# Recognition of an SRPBCC family protein by a helical minibinder

A lone aspartate stood out in the binding site of the target, an SRPBCC family protein from Planctomycetota. It was the only acidic residue on a surface made largely of arginines and hydrophobic side chains.

Target sequence: MTIRIERSGRGFRLSAETRLPRPIDEVFPFFADARNLNKLTPARVRFEILTPGEIPMATGTLIDYRIRIRGVPVRWRTRIRDWDPPRGFVDEQLRGPYRWWIHRHTFEPDGDTTIARDEVEYGVLGGSLVHGLFVRRDLEHIFAYRAEQMEQVFGRAADAEAFSSREPVTV

Starting binder, 69 residues: NPDDEGLTEEEKILKGLEDYLHTEYIRFIFLLQENPPPGGGSPEELPRMFPAHLARAARRYLAWVRRNR

The predicted pose of the binder on its target:
């Protein structure tokens, strides 16, 4: 798992990549099911989908949810764009804590493995000052947790290779 | 790696300021959502609404962090 955050235009871009030792046909459906979104967020965020009933994923789908940041409730409305199973989709903030938030999810098969990528273009209220104080660190923690959860669900490619090579533990 | 262990009194005060600023920033977001500005809360208008006292406190905190690295 790698996470990189850099400036992009008037805002920032987060890039994350996780290699999963499972085929894309097993990986993509997990991300295409809105009920699995809370499994990828820390429990302290209290992620709760507010949209009632089943949420069929397609271009134009709206999802309302609530999170808590430092105990304060924050509402979020996202719109699904560029729905292109099994290769990816975009979720775009229509209302939420960011000035803009455009999150592209892509999935690339590599033999029996899948490369899952996150590319987020975002703007922060308070700009680089607030980004540097809180937002960057929060996003690093959230996406690290996300990667960890993906690995728990699908396994870790590095552990499979390390088991095969039997590398020693070092300090 | 304990939270406050090994911190000077100045460091404890500044950590508390950071926590306060973070919470107040999120409360500001919450208030904007409950009381959107006229015109539907255009993102371009929001920078002028950011509380100046919060911005000043954040700059003082950043100056302290830079001096103590």
């Amino acid at each position: 798992m790698t996470i990189r955050i850099e400036r992009s235009g008037r805002g920032f871009r987060l890039s994350a990549e996780t290699r999963l030792p499972r085929p894309i046909d097993e990986v993509f459906p997990f991300f295409a099911d809105a009920r699995n979104l809370n499994k990828l967020t820390p429990a302290r965020v209290r992620f709760e989908i507010l949209t009632p009933g089943e949420i069929p994923m397609a271009t134009g789908t709206l999802i309302d949810y609530r999170i808590r940041i430092r105990g304060v409730p924050v509402r979020w409305r996202t719109r699904i764009r560029d729905w292109d199973p099994p290769r990816g989709f975009v979720d775009e903030q229509l209302r939420g804590p960011y000035r803009w938030w455009i999150h592209r999810h892509t999935f690339e098969p590599d033999g029996d493995t899948t490369i899952a990528r996150d590319e987020v273009e975002y703007g922060v209220l308070g700009g680089s000052l607030v980004h540097g104080l809180f937002v960057r660190r929060d996003l690093e923690h959230i996406f690290a947790y996300r990667a960890e959860q993906m690995e728990q669900v699908f396994g870790r490619a590095a552990d499979a290779e390390a088991f095969s090579s039997r590398e020693p533990v070092t300090v | 790696n304990p939270d406050d262990e090994g911190l000077t009194e100045e460091e404890k005060i500044l950590k508390g300021l950071e926590d306060y600023l973070h919470t107040e920033y999120i409360r500001f977001i919450f208030l904007l959502q409950e009381n959107p500005p006229p015109g539907g809360g255009s993102p371009e208008e929001l920078p002028r609404m950011f509380p100046a006292h919060l911005a000043r406190a954040a700059r003082r905190y950043l100056a302290w962090v830079r001096r103590n690295r």

All structures and binding effects described here were computed, and none was measured.

The binder's first helix supplied most of the interface, running from target Phe134 and Asp138, past Arg70 and Val72, to Arg75. Its second helix rested against target Arg99, Leu129, Val130 and Leu133. Each mutant was made from, and compared with, the best design so far, called the parent sequence. All substitutions were in the binder.

## Mutant 1

The predicted interface for p.His22Arg, p.Phe30Ala and p.Phe50Val was about as good as that of the parent sequence. Arg22 replaced a hydrogen bond to target Asp138 with a salt bridge, but lay near the like charge of target Arg70. Ala30 gave up most of the packing on target Val72 and Pro73, and residue 50 moved from target Val130 to Leu125 and Gly126. Gains and losses may have cancelled, and the parent was retained.

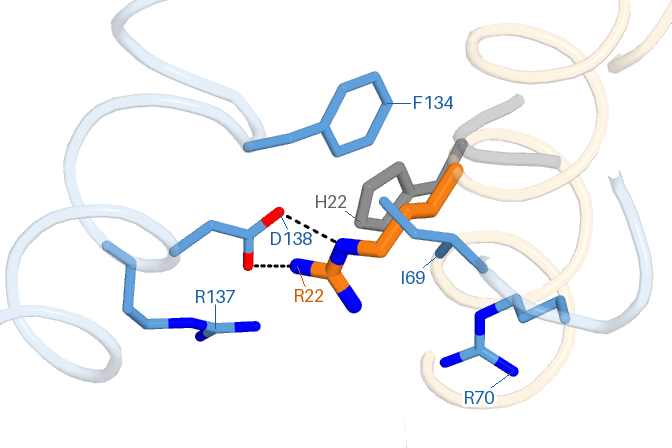
The p.His22Arg substitution near target Arg70, Phe134 and Asp138, with the old side chain gray, the new one orange and target residues blue. Only one of the repeated predictions is pictured each time, with dashes for its possible hydrogen bonds; the text counts only contacts that most of the models share.

## Mutant 2

The p.Glu18Phe, p.Asp19Leu and p.Phe30Asp form of the binder was predicted to grip the target far less tightly. It could not be placed reliably on the site. In the parent, Glu18 and Asp19 formed salt bridges with target Arg137 and Arg70. Removing both acids, while putting a charge where Phe30 had covered a nonpolar patch, plausibly explained the loss.

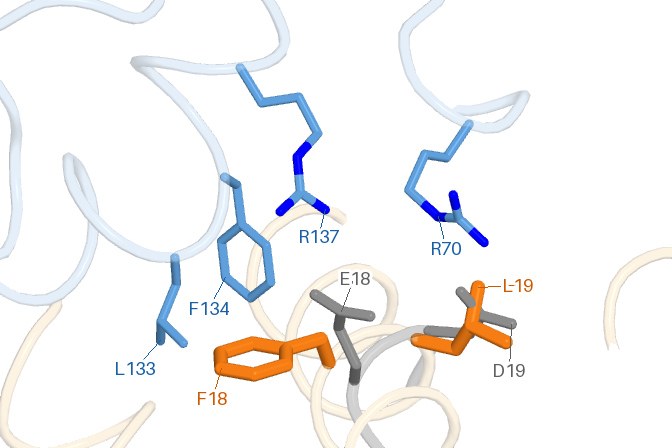
The p.Glu18Phe and p.Asp19Leu substitutions laid onto the parent's pose, beside target Arg70, Phe134 and Arg137.

## Mutant 3

The sequence containing p.Leu21Gln and p.Arg59Leu was computed to bind far more loosely, with no dependable binding geometry. Leu21 had leaned on target Phe134, whereas Arg59 had no stable contact. A polar amide may have suited the aromatic ring poorly, although an effect of Leu59 on the binder's own fold could not be excluded.

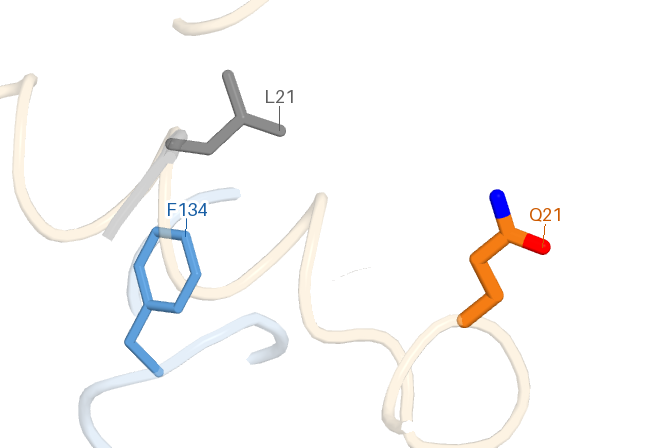
The p.Leu21Gln substitution laid onto the parent's pose, beside target Phe134.

## Mutant 4

The binder bearing p.His22Arg and p.Gln33Asp was expected to stick far worse than the parent sequence, and its placement was uncertain. Gln33 had packed against target Arg75 and hydrogen-bonded to its backbone. Because Arg22 had been tolerated in mutant 1, suspicion fell on Asp33, which is shorter and lacks the amide's hydrogen-bond donor.

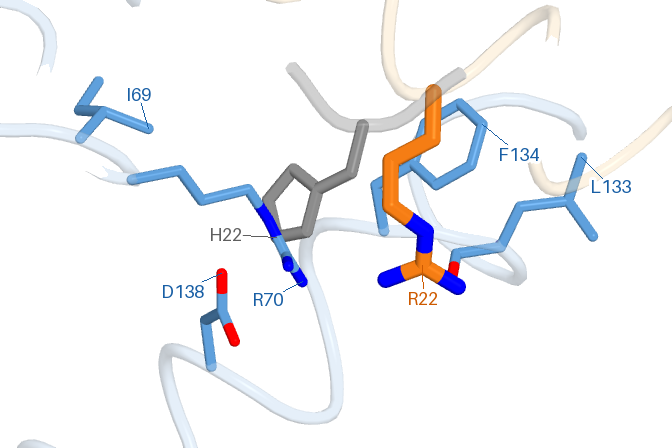
The p.His22Arg substitution among target Ile69, Arg70, Phe134 and Asp138.

## Mutant 5

Together, p.His22Lys and p.Ile26Gln were strongly unfavorable for predicted binding, and no convincing complex emerged. His22 had spanned target Arg70, Phe134 and Asp138, while Ile26 had covered target Ile69 and Val72. Lysine may have been repelled by Arg70, and glutamine was probably a poor partner for the two aliphatic side chains.

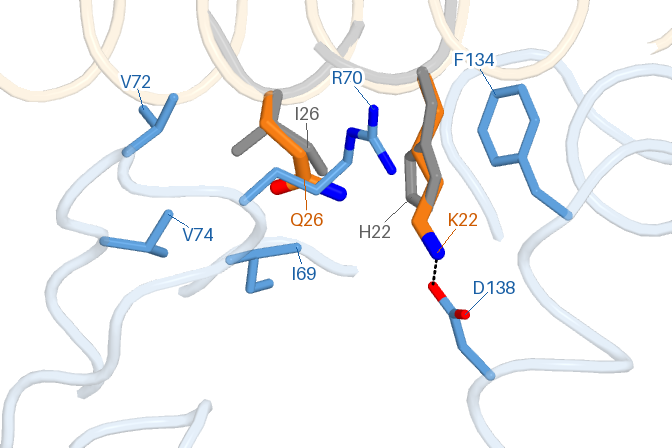
The p.His22Lys and p.Ile26Gln substitutions with target Ile69, Arg70, Val72 and Asp138.

## Mutant 6

With p.Phe30Ala and p.Pro43Glu, the modelled interface was roughly equal to that of the parent sequence, which was kept. Ala30 again only grazed target Val72 and Pro73, suggesting that the ring was dispensable. Pro43 had rested on target Arg99, and the glutamate merely brushed that residue and target Trp100. Opposite charges were close, yet no salt bridge formed.

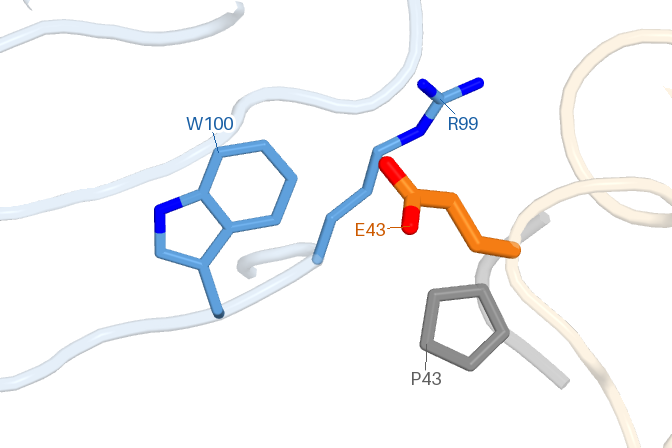
The p.Pro43Glu substitution beside target Arg99 and Trp100.

## Mutant 7

The p.Leu21Tyr and p.Leu62Arg form gripped the target less tightly in the prediction, without settling into a clear orientation. Both leucines had met hydrophobic target residues, Leu21 at Phe134 and Leu62 at Leu129 and Leu133. The bulk of tyrosine or the charge of arginine could have disturbed this packing.

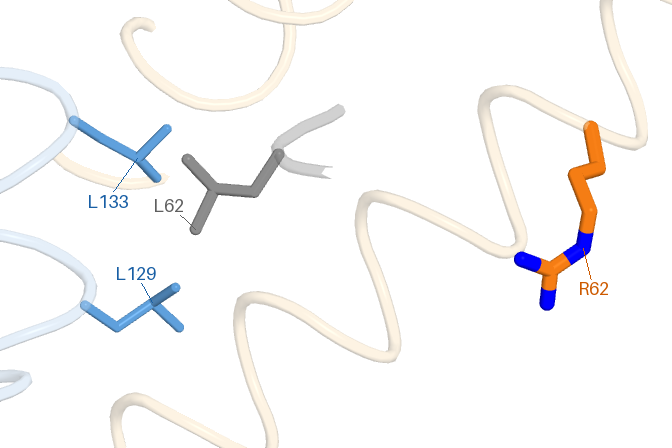
The p.Leu62Arg substitution laid onto the parent's pose, near target Leu129 and Leu133.

## Mutant 8

The sequence containing p.His22Phe and p.Thr23Glu bound with essentially unchanged predicted tightness and was not carried forward. Hydrogen bonds from His22 to target Asp138 and from Thr23 to target Arg70 disappeared. The binder shifted, losing the salt bridge to target Arg137, while Phe22 spread across target Ile69, Arg70, Val72 and Phe134. Broader packing apparently compensated for the polar contacts.

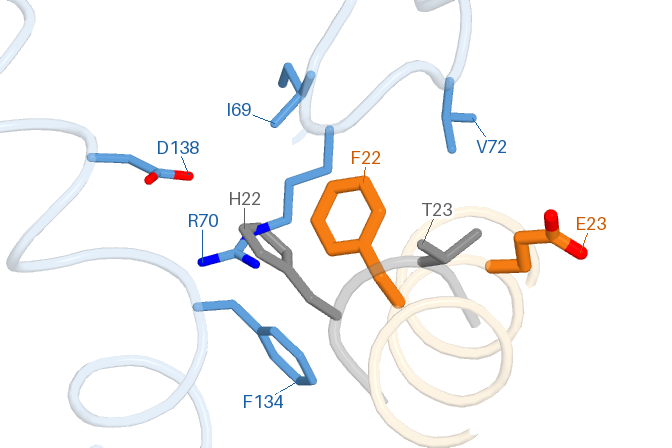
The p.His22Phe and p.Thr23Glu substitutions with target Ile69, Arg70, Val72 and Phe134.

## Mutant 9

The binder bearing p.Gln33Tyr and p.Pro47Asp was predicted to adhere far worse than the parent sequence, and gave no trustworthy pose. Gln33 had been fastened to target Arg75, and Pro47 had lain against target Arg99. A bulky ring may have been unable to reproduce the glutamine's hydrogen bonding, although this mutant did not separate the two substitutions.

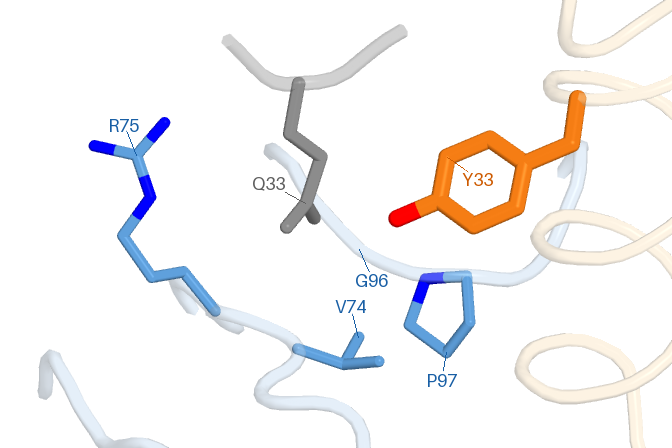
The p.Gln33Tyr substitution laid onto the parent's pose, near target Val74, Arg75 and Pro97.

## Mutant 10

The pair p.Ile26Tyr and p.Leu62Phe was favorable for predicted binding, and this mutant became the parent sequence. Tyr26 preserved the packing on target Ile69 and Val72 and added a hydrogen bond to Asp138. Its nonpolar ring and polar tip seemed well matched to a hydrophobic patch bordered by an acid. Binder Asp19 and His22 also gained hydrogen bonds to target Arg70. Phe62, unlike the leucine, made no lasting contact, so Tyr26 was the likelier, though unproven, contributor.

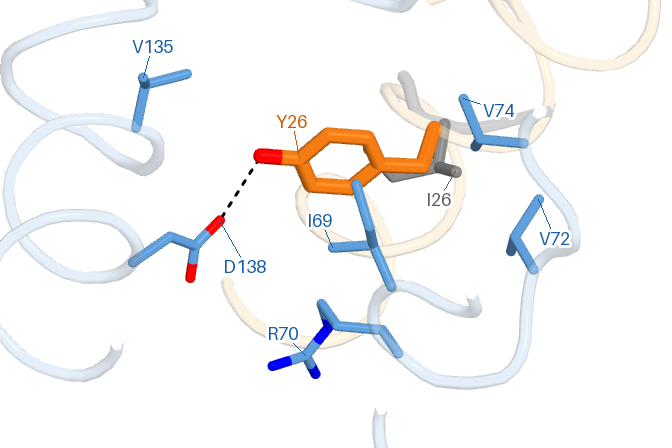
The p.Ile26Tyr substitution among target Ile69, Val72 and Asp138.

## Mutant 11

The computed interface for p.Glu18Pro and p.Gln33Asn was far worse than that of the parent sequence. Residue 18 only skimmed target Phe134 before and after, but proline lacks a backbone amide hydrogen and may have destabilized the helix. The shorter Asn33 still hydrogen-bonded to the backbone of target Arg75 and gained a bond to target Arg95, but lost the packing on Arg75 and its own backbone's bond to that residue.

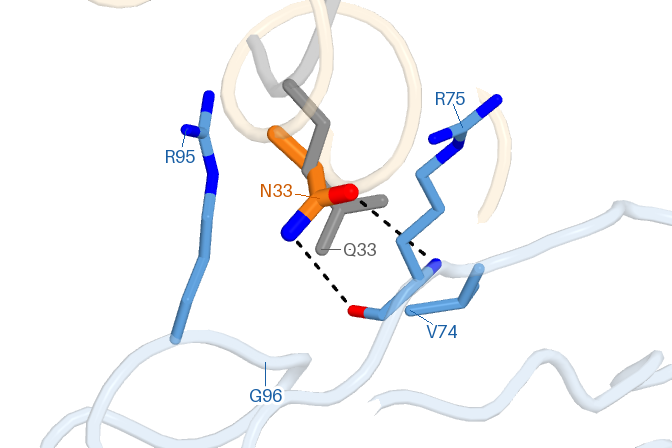
The p.Gln33Asn substitution beside target Arg75 and Arg95.

## Mutant 12

The p.His22Glu and p.Tyr26Ile form was modelled as gripping less tightly. Glu22 gained a salt bridge with target Arg70 but brought a negative charge close to target Asp138, which lost its hydrogen bonds from both His22 and Tyr26. The arrangement mirrored mutant 1: between an arginine and an aspartate, either charge at position 22 probably met some repulsion.

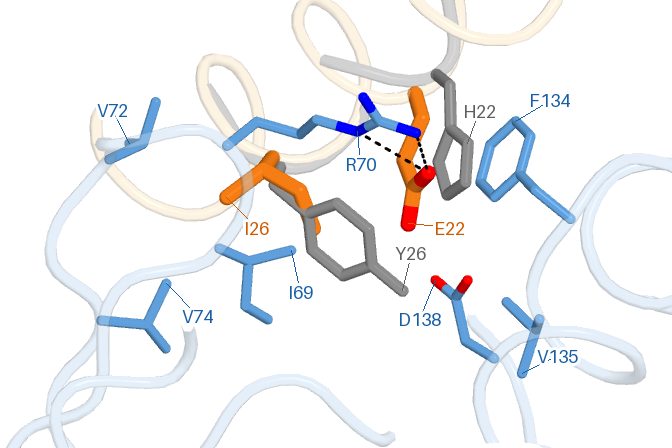
The p.His22Glu and p.Tyr26Ile substitutions with target Arg70, Val72 and Asp138.

## Mutant 13

The sequence containing p.Phe50Leu and p.Pro51Phe was predicted to bind far more tightly, and it became the parent. Previously, Phe50 had covered target Gly126 and Val130 while Pro51 had no consistent partner. Now Phe51 lay across target Gly126, Leu129 and Val130, and Leu50 met target Leu125. Fuller burial of this hydrophobic surface was a likely cause, and removing a proline may also have steadied the second helix.

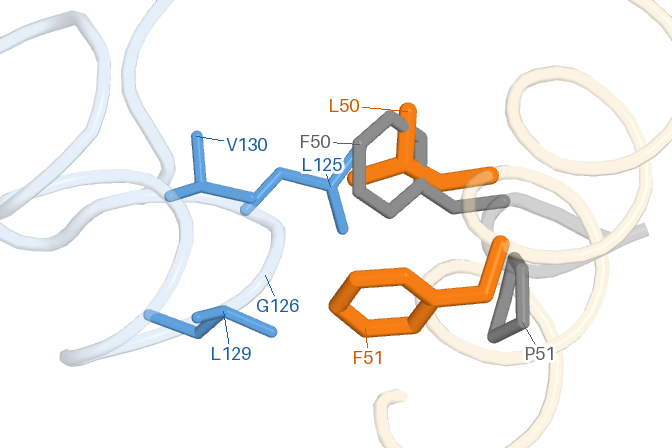
The p.Phe50Leu and p.Pro51Phe substitutions against target Leu125, Gly126, Leu129 and Val130.

## Mutant 14

The binder bearing p.Tyr26Ile and p.Leu50Val was expected to stick worse than the parent sequence. Val50 still reached target Leu125 and also touched Gly126, but Ile26 could not reach target Asp138. Hydrogen bonds from binder His22 to target Arg70 and from binder Tyr25 to the target Leu125 backbone also vanished. As in mutant 12, a thinner polar network was a plausible explanation.

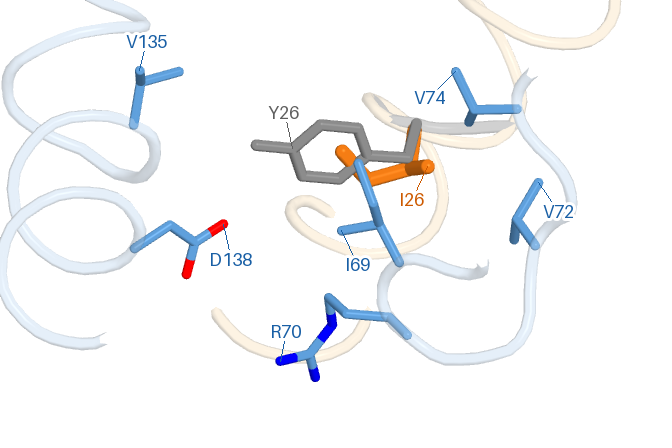
The p.Tyr26Ile substitution near target Ile69, Val72 and Asp138.

## Mutant 15

In combination, p.His22Gln, p.Tyr26Ile and p.Pro47Asp were about neutral for predicted binding, so the parent stood. Gln22 kept the histidine's hydrogen bonds to target Arg70 and Asp138 and added one to the target Phe134 backbone. Asp47 exchanged packing on target Leu125 for a salt bridge with Arg99 and a hydrogen bond to the Gly126 backbone. These gains may have offset the loss of the tyrosine's bond to Asp138. They also made Tyr33 the more probable liability in mutant 9.

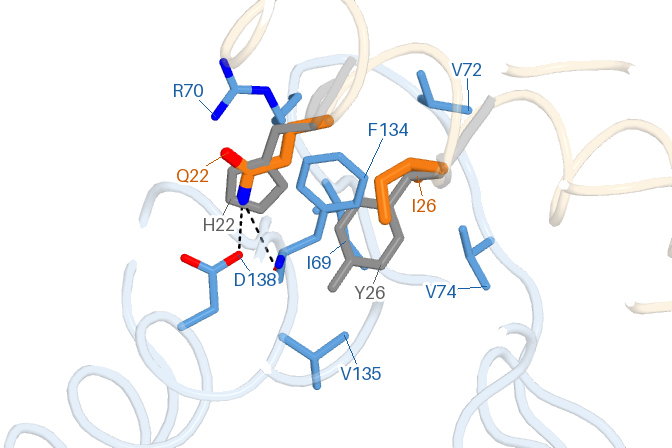
The p.His22Gln and p.Tyr26Ile substitutions with target Arg70, Val72, Phe134 and Asp138.

## Mutant 16

The predicted interface for p.Glu18Trp, p.Asp19Glu and p.Pro47Asp was better than that of the parent sequence, and all three were carried forward. Trp18 traded a salt bridge with target Arg137 for packing on Arg137 and Phe134, plus a hydrogen bond to the Leu133 backbone. Glu19 kept its backbone's hydrogen bond to target Arg70 but lost the salt bridge, while Asp47 again engaged target Arg99 and Gly126. The broad indole and the well-placed carboxylate together appeared to outweigh the lost ion pairs.

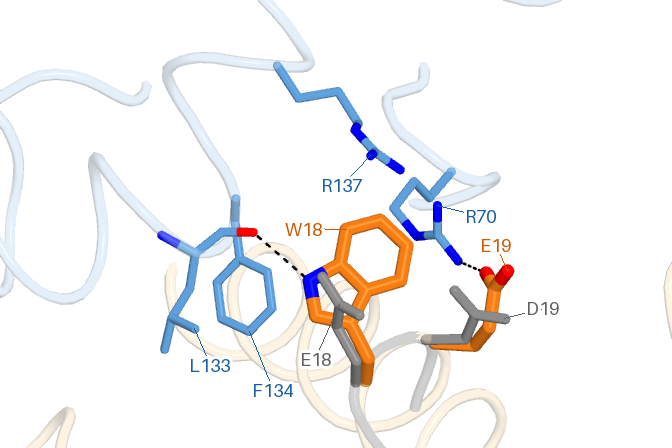
The p.Glu18Trp and p.Asp19Glu substitutions beside target Arg70, Leu133, Phe134 and Arg137.

## Mutant 17

The p.Leu21Met and p.Glu34Ala form was computed to grip about as tightly as the parent sequence and did not replace it. Met21 stayed nonpolar but retained little of the leucine's contact with target Phe134. Ala34 gave up a salt bridge with target Arg75, which suggested that this ion pair contributed little.

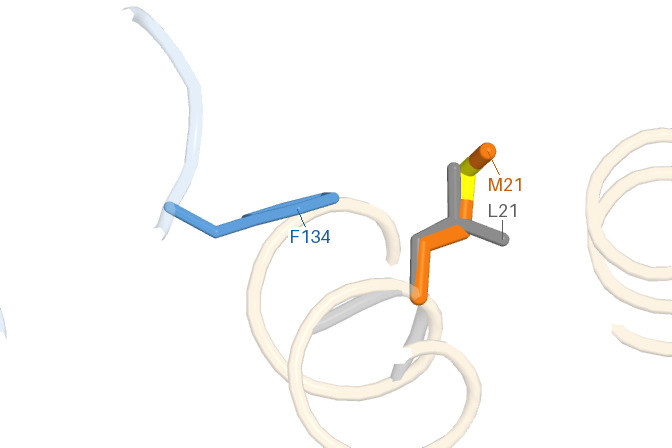
The p.Leu21Met substitution beside target Phe134.

## The best design and the target's preferences

Mutant 16 ranked highest, with a confidently modelled interface and far better predicted binding than the starting binder. It carried p.Glu18Trp, p.Asp19Glu, p.Ile26Tyr, p.Pro47Asp, p.Phe50Leu, p.Pro51Phe and p.Leu62Phe.

Final sequence: NPDDEGLTEEEKILKGLWEYLHTEYYRFIFLLQENPPPGGGSPEELDRMLFAHLARAARRYFAWVRRNR

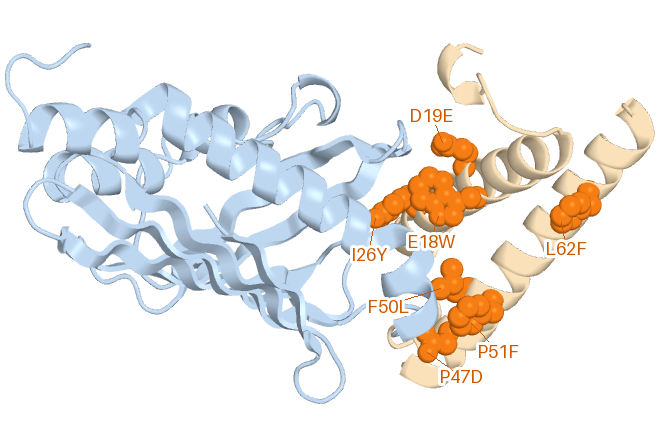
The whole final complex, with the target pale blue, the binder pale orange and side chains that differ from the start as orange spheres.

Because substitutions always came in groups, preferences at single positions remained inferences. The predictions most strongly favored hydrophobic cover for target Leu125, Leu129 and Val130, supplied by leucine at binder position 50 and phenylalanine at 51. They also favored tryptophan at 18 against target Phe134 and Arg137, and aspartate at 47 facing target Arg99. Around target Asp138, they favored tyrosine at 26 and an uncharged hydrogen-bonding residue, histidine or glutamine, at 22, although phenylalanine and arginine were tolerated there. Positions 30, 34 and 43 appeared more forgiving.

The predictions argued against replacing Gln33 opposite target Arg75, since every mutant that did so fared far worse. They likewise disfavored mutants with a polar group at 21, glutamine at 26, aspartate at 30, or proline at 18 within the first helix.